Researcher: The target is an Hpt domain-containing protein from Micrococcaceae, and the site is a mostly helical surface with nonpolar side chains among polar and charged ones. The binder is a nanobody, numbered sequentially rather than by an antibody scheme.

Target sequence: MWGGTKAAPARDVQTLPLVDPAVLQDLEDQLGRSDLATNFAKDYVGLWEQREHRLAVSLADADRDAALESVISLKVSSTMVGARRLAGLAQVLESAVRGGDLSGGLVRELISVQGRATIEELRVQYLQHRV

Starting nanobody: QVQLVESGGGLVQAGGSLRLACIASGRTSSTGAMAWFRQAPGKEREFVAAIFHFGGRTYYGESVKGRFTISRDNAKNTVYLQMNRLKPEDTAVYFCAAIVVVIDPNGGNKPKFFWGQGTQVTVSS

Predicted structure:
């Protein structure tokens, strides 16, 4: 189901990279410190299960305010680490929740599957080579 | 778009304290992090502290750890830097920065840095 925002439709979102490494590189450059970007990415990876659980519970409880808070948190944090596909999926789900659709549907399942893939790619491609 | 306004800078004697504030306005709901940087004359800009919006985690530059505390109020639009036990080497222009998620027409959501104008902190002997 395609939302009515400027965000890409859900099908187009799946063509985005799981992780865009230029995002964390730019964070390193702007902060002047690679250790800060590394620590942020470590925290993102470590919080993934808590975020996914919070989102799932809020949708299951049909709690729109909690679902909005959870999906916006996911969108923003994913954007910060360059998790472009997951951020795009979160934006699609955000639009659905704003429109009153708390079922989640295919997008919720894609967030779960693609989120785990994103965490693995961050771990292997960015974090494995850092202290 | 986000506008950042710093305040609280000034002249203080070594050993003293100052509290800087950074008020964000505009479209702040997509802010991912806020930070303080400083730049002394003739030196590169230096990271001071950051606080991430979701999760509330804080980070500090090594030279200020234990002396400075970054915090955010309930409004989520104001970030503070409490600076204690100030030293002459803390003298700099202090800049607030925000990392905000913006829609890039070509690639979806992307982070962008927004910067304040800076506030002068001068620590005298």
């Amino acid at each position: 189901m395609w939302g009515g925002t400027k965000a890409a439709p859900a099908r187009d979102v799946q063509t985005l990279p799981l992780v865009d490494p230029a995002v964390l590189q730019d964070l390193e450059d702007q902060l002047g410190r690679s250790d800060l970007a590394t620590n942020f990415a470590k925290d993102y990876v470590g919080l993934w299960e808590q975020r996914e659980h919070r989102l799932a519970v809020s949708l299951a409880d049909a709690d729109r305010d909690a679902a909005l808070e959870s999906v916006i948190s996911l969108k923003v944090s994913s954007t910060m680490v360059g998790a472009r596909r997951l951020a795009g999926l979160a934006q699609v789900l955000e639009s659905a929740v704003r429109g009153g659709d708390l079922s989640g549907g295919l997008v919720r399942e894609l967030i779960s599957v693609q989120g785990r893939a994103t965490i693995e790619e961050l771990r292997v491609q960015y974090l494995q080579h850092r202290v | 778009q986000v506008q950042l306004v710093e305040s609280g800078g000034g002249l203080v004697q070594a050993g003293g304290s100052l509290r800087l504030a950074c008020i964000a306005s505009g479209r702040t709901s997509s802010t991912g992090a806020m930070a303080w940087f400083r730049q002394a004359p003739g030196k590169e800009r230096e990271f001071v502290a950051a606080i991430f919006h979701f999760g509330g985690r804080t980070y500090y530059g090594e030279s200020v750890k234990g002396r400075f505390t970054i915090s955010r109020d309930n409004a989520k639009n104001t970030v503070y830097l409490q600076m204690n036990r100030l030293k002459p080497e803390d003298t700099a222009v202090y800049f607030c920065a925000a990392i905000v998620v913006v829609i890039d027409p070509n690639g979806g959501n992307k982070p962008k840095f927004f910067w304040g104008q800076g506030t002068q902190v001068t620590v005298s002997s």

How do they meet?

Modeller: Every structure and binding outcome here is a computational prediction, not a measurement. The binder's framework residues Phe37 and Phe47 cover target Leu31. In CDR2, Phe52 lies against target Phe40 and Met80, while Arg57 pairs with target Asp43. CDR3 rests on a patch including target Val23, Leu27, Val76, Thr79 and Met80. Each trial is compared with the parent, the best design so far.

Researcher: The first trial is Lys110→Thr in CDR3, where the lysine only grazes target Thr79. What happens?

Modeller: Predicted binding stays about the same, so the parent stands. Threonine brushes target Thr79 and Arg84, and neither side chain seems to contribute much.

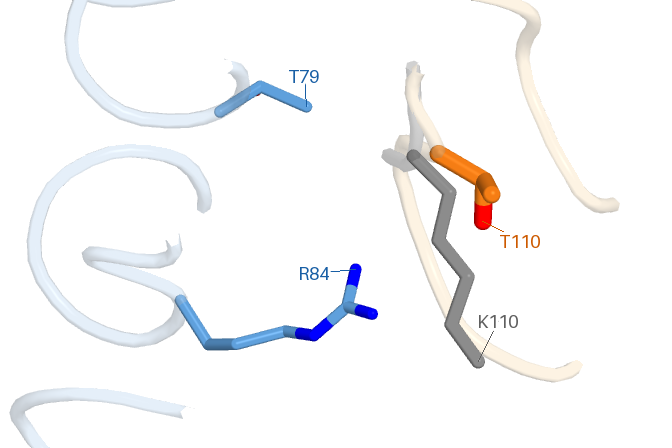
Lys110→Thr beside target Thr79 and Arg84, with the old side chain gray, the new one orange and target residues blue. Throughout, dashed lines are the polar contacts of just the one model drawn; only those that persist from model to model count as bonds in the text.

Researcher: What about Asn106→Ser? This CDR3 asparagine has no consistent contact with the target.

Modeller: The variant is expected to be a stronger binder and becomes the parent. Serine only skims target Arg84, but binder Asp104 gains a salt bridge to that arginine. The smaller residue may let the loop bring the charges together.

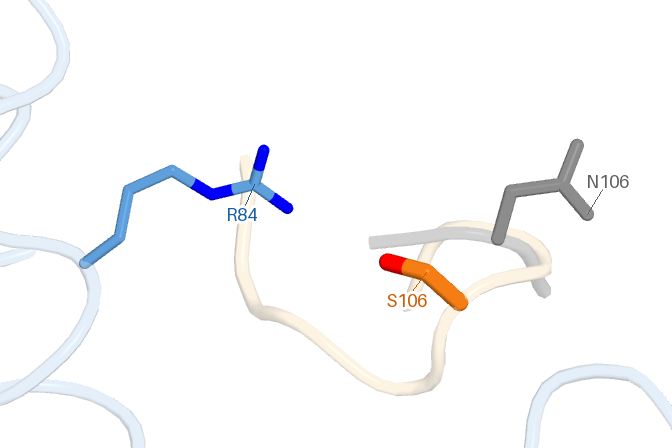
Asn106→Ser with target Arg84.

Researcher: Ile99 in CDR3 sits against target Met80. How does Ile99→Phe fare?

Modeller: A much weaker binder is expected, and isoleucine stays. Phenylalanine keeps target Met80 and reaches Leu27, while some CDR2 contacts rearrange. The ring may be too bulky for this space.

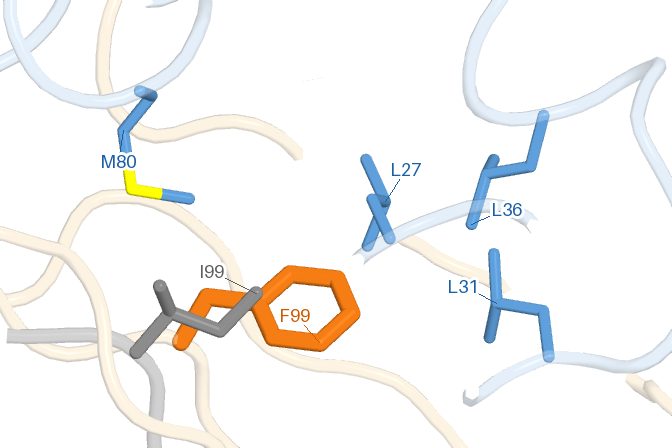
Ile99→Phe with target Leu27, Leu31, Leu36 and Met80.

Researcher: And Ile99→Leu, at that same contact with target Met80?

Modeller: This too is expected to be a far weaker binder. Leucine touches target Leu27, Phe40 and Met80, but the nanobody shifts, losing its Phe52 contact with Met80 and its Asp104 salt bridge. Since leucine matches isoleucine in size, the position of the branch probably matters.

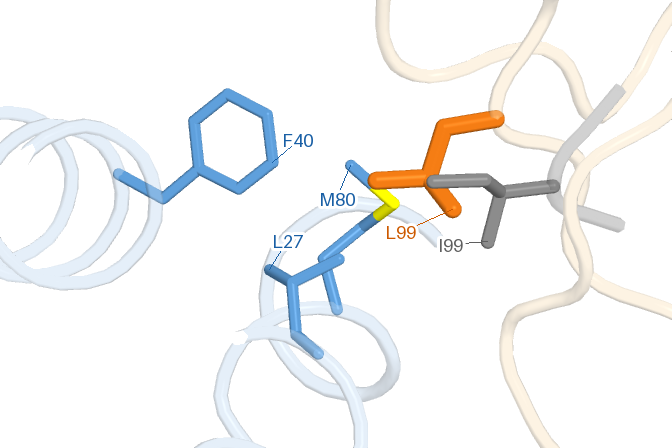
Ile99→Leu with target Leu27, Phe40 and Met80.

Researcher: Asp104→Asn changes the CDR3 residue that pairs with target Arg84. What follows?

Modeller: The prediction is a weaker binder, so aspartate remains. Asparagine finds no lasting target contact. It has a similar shape but no charge, which suggests that attraction to the arginine helps this parent.

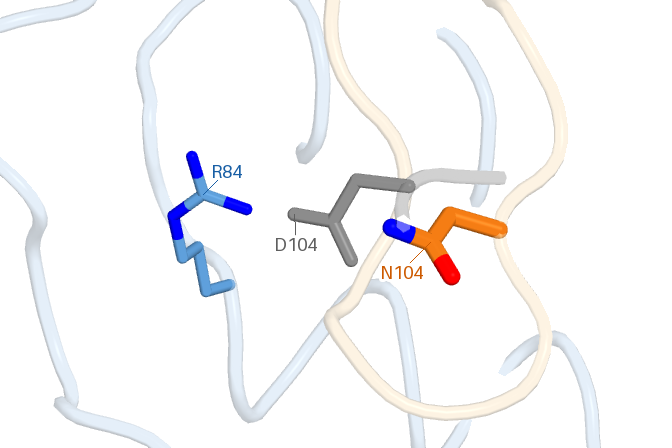
Asp104→Asn with target Arg84.

Researcher: What if Asp104→Gln replaces that partner of target Arg84?

Modeller: Again the design is expected to be a weaker binder, and it is dropped. Glutamine also makes no consistent contact, so extra reach apparently cannot substitute for charge.

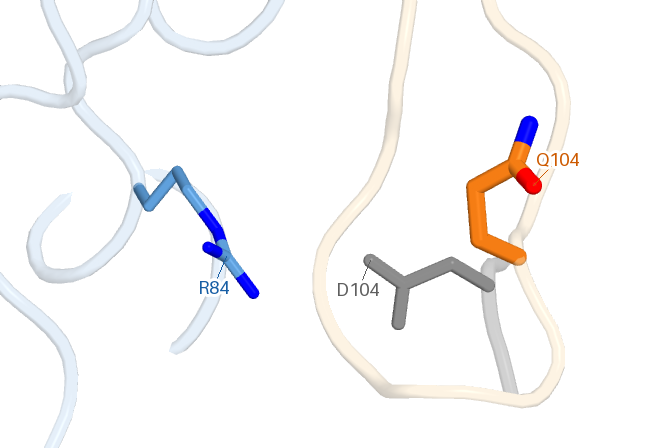
Asp104→Gln with target Arg84.

Researcher: Tyr59 in CDR2 lies on target Leu36 and Asn39 and hydrogen-bonds to Asp43. What does Tyr59→Phe do?

Modeller: It should bind about as well as the parent, which is retained. The ring still meets Leu36 and Asn39, though the hydrogen bond goes and binder Phe52 leaves target Met80. The hydroxyl appears dispensable.

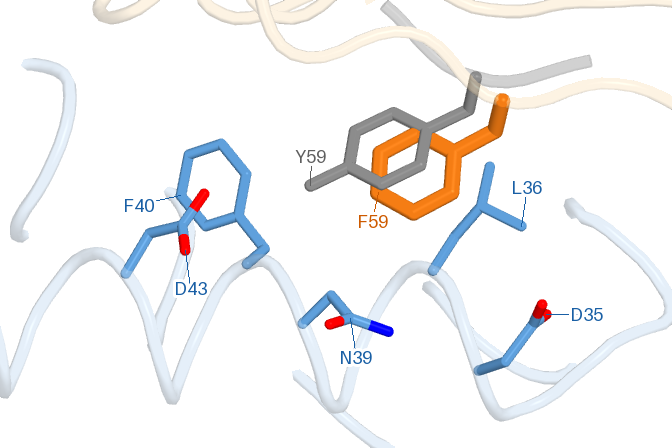
Tyr59→Phe with target Leu36, Asn39, Asp43 and their neighbours.

Researcher: In CDR1, Ser29 makes glancing contact with target Ile72. How about Ser29→Arg?

Modeller: No real change in binding is expected, and serine stays. The arginine comes near the like charge of target Arg98, binder Phe54 loses target Ile72, and binder Tyr59 loses its hydrogen bond. The contacts do not explain why this costs so little.

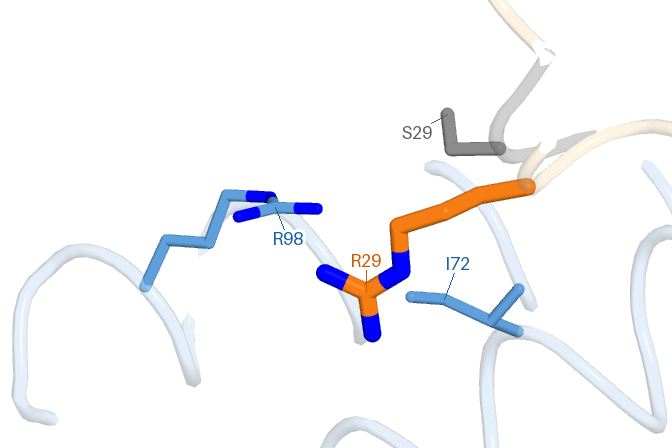
Ser29→Arg with target Ile72 and Arg98.

Researcher: Ile103 in CDR3 just brushes target Gln91. What comes of Ile103→Ser?

Modeller: Predicted binding is level with the parent, so it is not adopted. Serine touches Gln91 just as lightly. The binder's Asp104 salt bridge disappears, which suggests that this pairing is not always needed.

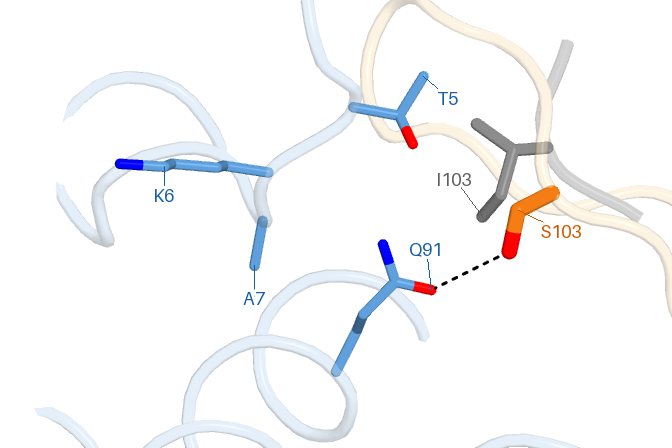
Ile103→Ser with target Thr5, Lys6, Ala7 and Gln91.

Researcher: Ile99→Tyr returns to the binder residue resting on target Met80. What is the result?

Modeller: It is expected to be a weaker binder, and isoleucine is kept. Tyrosine meets target Leu27, Phe40 and Met80 and hydrogen-bonds to the Met80 backbone. However, the nanobody moves, losing its Asp104 bridge and its Asn109 contact with target Thr79. The new bond may partly offset a poor fit, but no replacement tried here has isoleucine's shape.

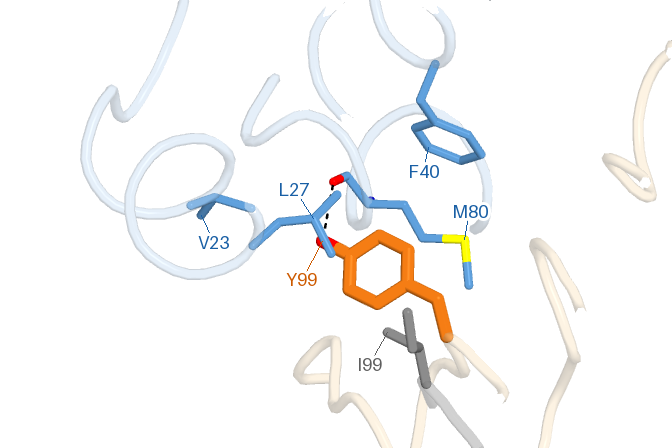
Ile99→Tyr with target Val23, Leu27, Phe40 and Met80.

Researcher: Pro111 in CDR3 leans on target Val23. How does Pro111→His compare?

Modeller: A much weaker binder is predicted, so proline stays. Histidine keeps Val23, adds target Leu27 and Met80, and hydrogen-bonds to the Met80 backbone, while its own backbone bonds to target Gln30. The nanobody repositions and its Asp104 bridge breaks. Proline's rigidity probably holds a loop shape worth more than the added contacts.

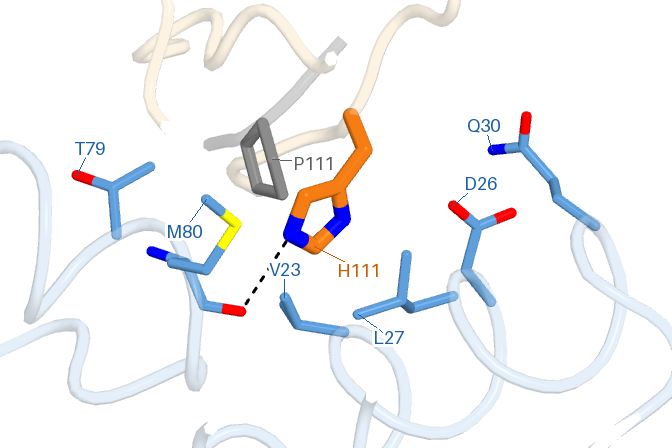
Pro111→His with target Val23, Leu27, Gln30, Met80 and their neighbours.

Researcher: And Pro111→Leu, at the same spot on target Val23?

Modeller: That is expected to be a weaker binder and is also set aside. Leucine touches target Val23, Thr79 and Met80, while binder Asp104 trades its salt bridge for a backbone hydrogen bond to target Gln91. Even a nonpolar replacement seems to unsettle the loop.

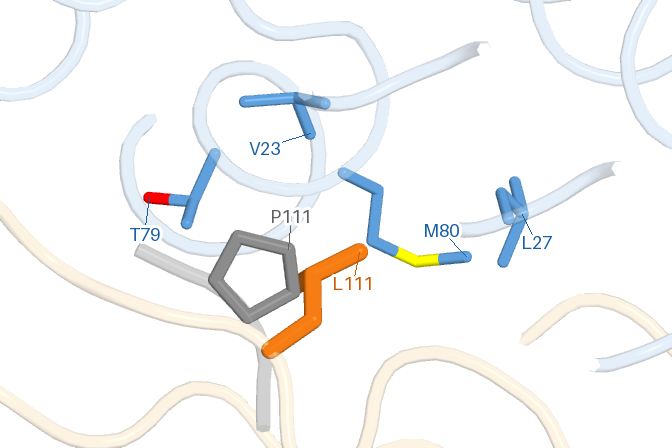
Pro111→Leu with target Val23, Leu27, Thr79 and Met80.

Researcher: In the parent, Phe54 of CDR2 lies against target Ile72, Ser73 and Val76. What does Phe54→Leu give?

Modeller: It gives what is expected to be a stronger binder, and it joins Ser106 in the new parent. Leucine occupies a different patch, among target Phe40, Asp43, Tyr44, Leu47 and Arg51. It probably nestles there better than the ring fits its old site, enough to outweigh losing the binder's Tyr59 hydrogen bond and Asp104 bridge.

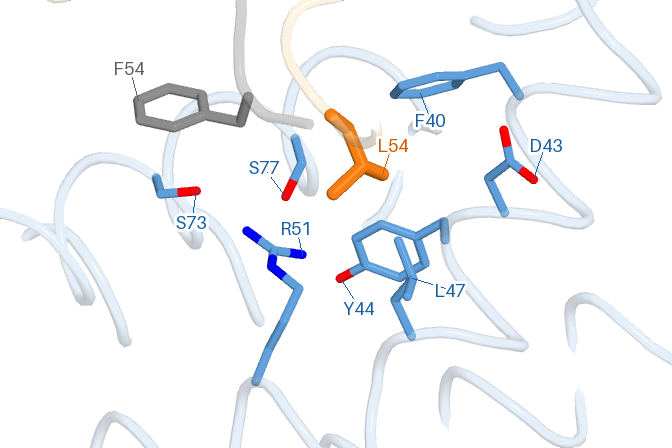
Phe54→Leu with target Phe40, Asp43, Tyr44, Leu47, Arg51, Ser73 and Ser77.

Researcher: Arg57 in CDR2 forms a salt bridge with target Asp43. What about Arg57→Lys?

Modeller: Expected binding is essentially unchanged, and arginine is retained. Lysine lies against Asp43 and preserves the bridge, so either positive side chain seems to serve.

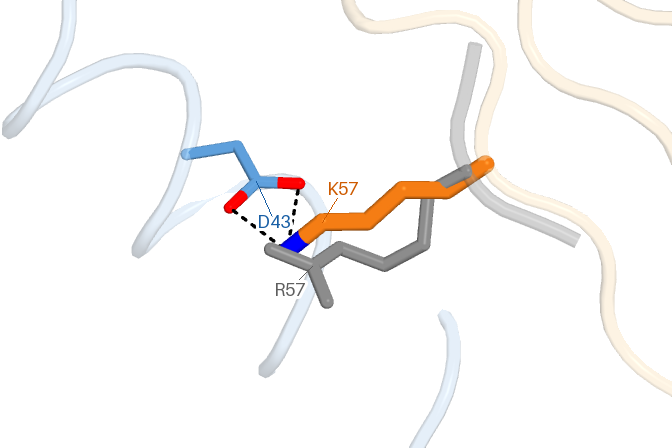
Arg57→Lys with target Asp43.

Researcher: Gly55 in CDR2 scarcely reaches target Leu47. How does Gly55→Asn turn out?

Modeller: A stronger binder is expected, and the mutation is carried forward. Asparagine hydrogen-bonds to target Asp43, which also keeps binder Arg57. The gain plausibly comes from offering that carboxylate an amide donor where glycine has no side chain.

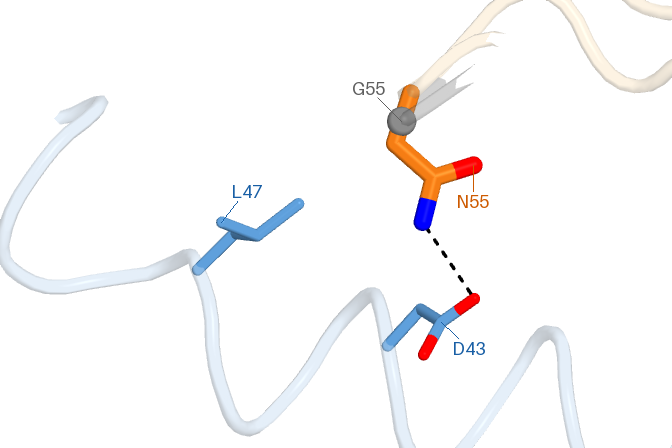
Gly55→Asn with target Asp43 and Leu47.

Researcher: Which design is best overall?

Modeller: The one carrying Phe54→Leu/Gly55→Asn/Asn106→Ser. It is expected to be a far stronger binder than the start, and its interface is predicted with confidence.

Final nanobody: QVQLVESGGGLVQAGGSLRLACIASGRTSSTGAMAWFRQAPGKEREFVAAIFHLNGRTYYGESVKGRFTISRDNAKNTVYLQMNRLKPEDTAVYFCAAIVVVIDPSGGNKPKFFWGQGTQVTVSS

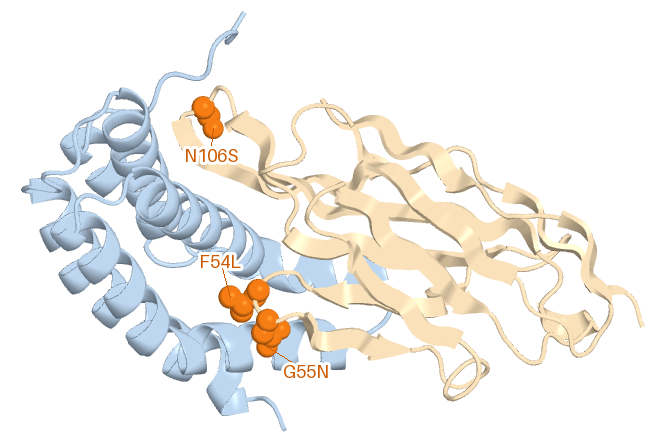
The final complex, with the target pale blue, the binder pale orange and the side chains of Phe54→Leu/Gly55→Asn/Asn106→Ser as orange spheres.

Researcher: So what does this target want from a binder?

Modeller: The predictions favor well-fitted nonpolar contacts, with polar partners for target Asp43. In CDR2, that means leucine at 54 against target Phe40, Tyr44 and Leu47, asparagine at 55, a positive charge at 57 and a ring at 59, with or without its hydroxyl. Binder Phe37, Phe47, Phe52, Val101, Asn109 and Phe113 also carry the interface, though no trial tests them.

In CDR3, the predictions favor isoleucine at 99 on target Met80, proline at 111 on target Val23, and serine at 106. Aspartate is preferred to a neutral amide at 104 where it pairs with target Arg84, although the final design lacks that bridge. The changes tried at the lightly touching binder positions 29, 103 and 110 offer little. Above all, the predictions argue against reshaping Ile99 or Pro111, where every replacement touches more of the target yet is expected to make a weaker binder.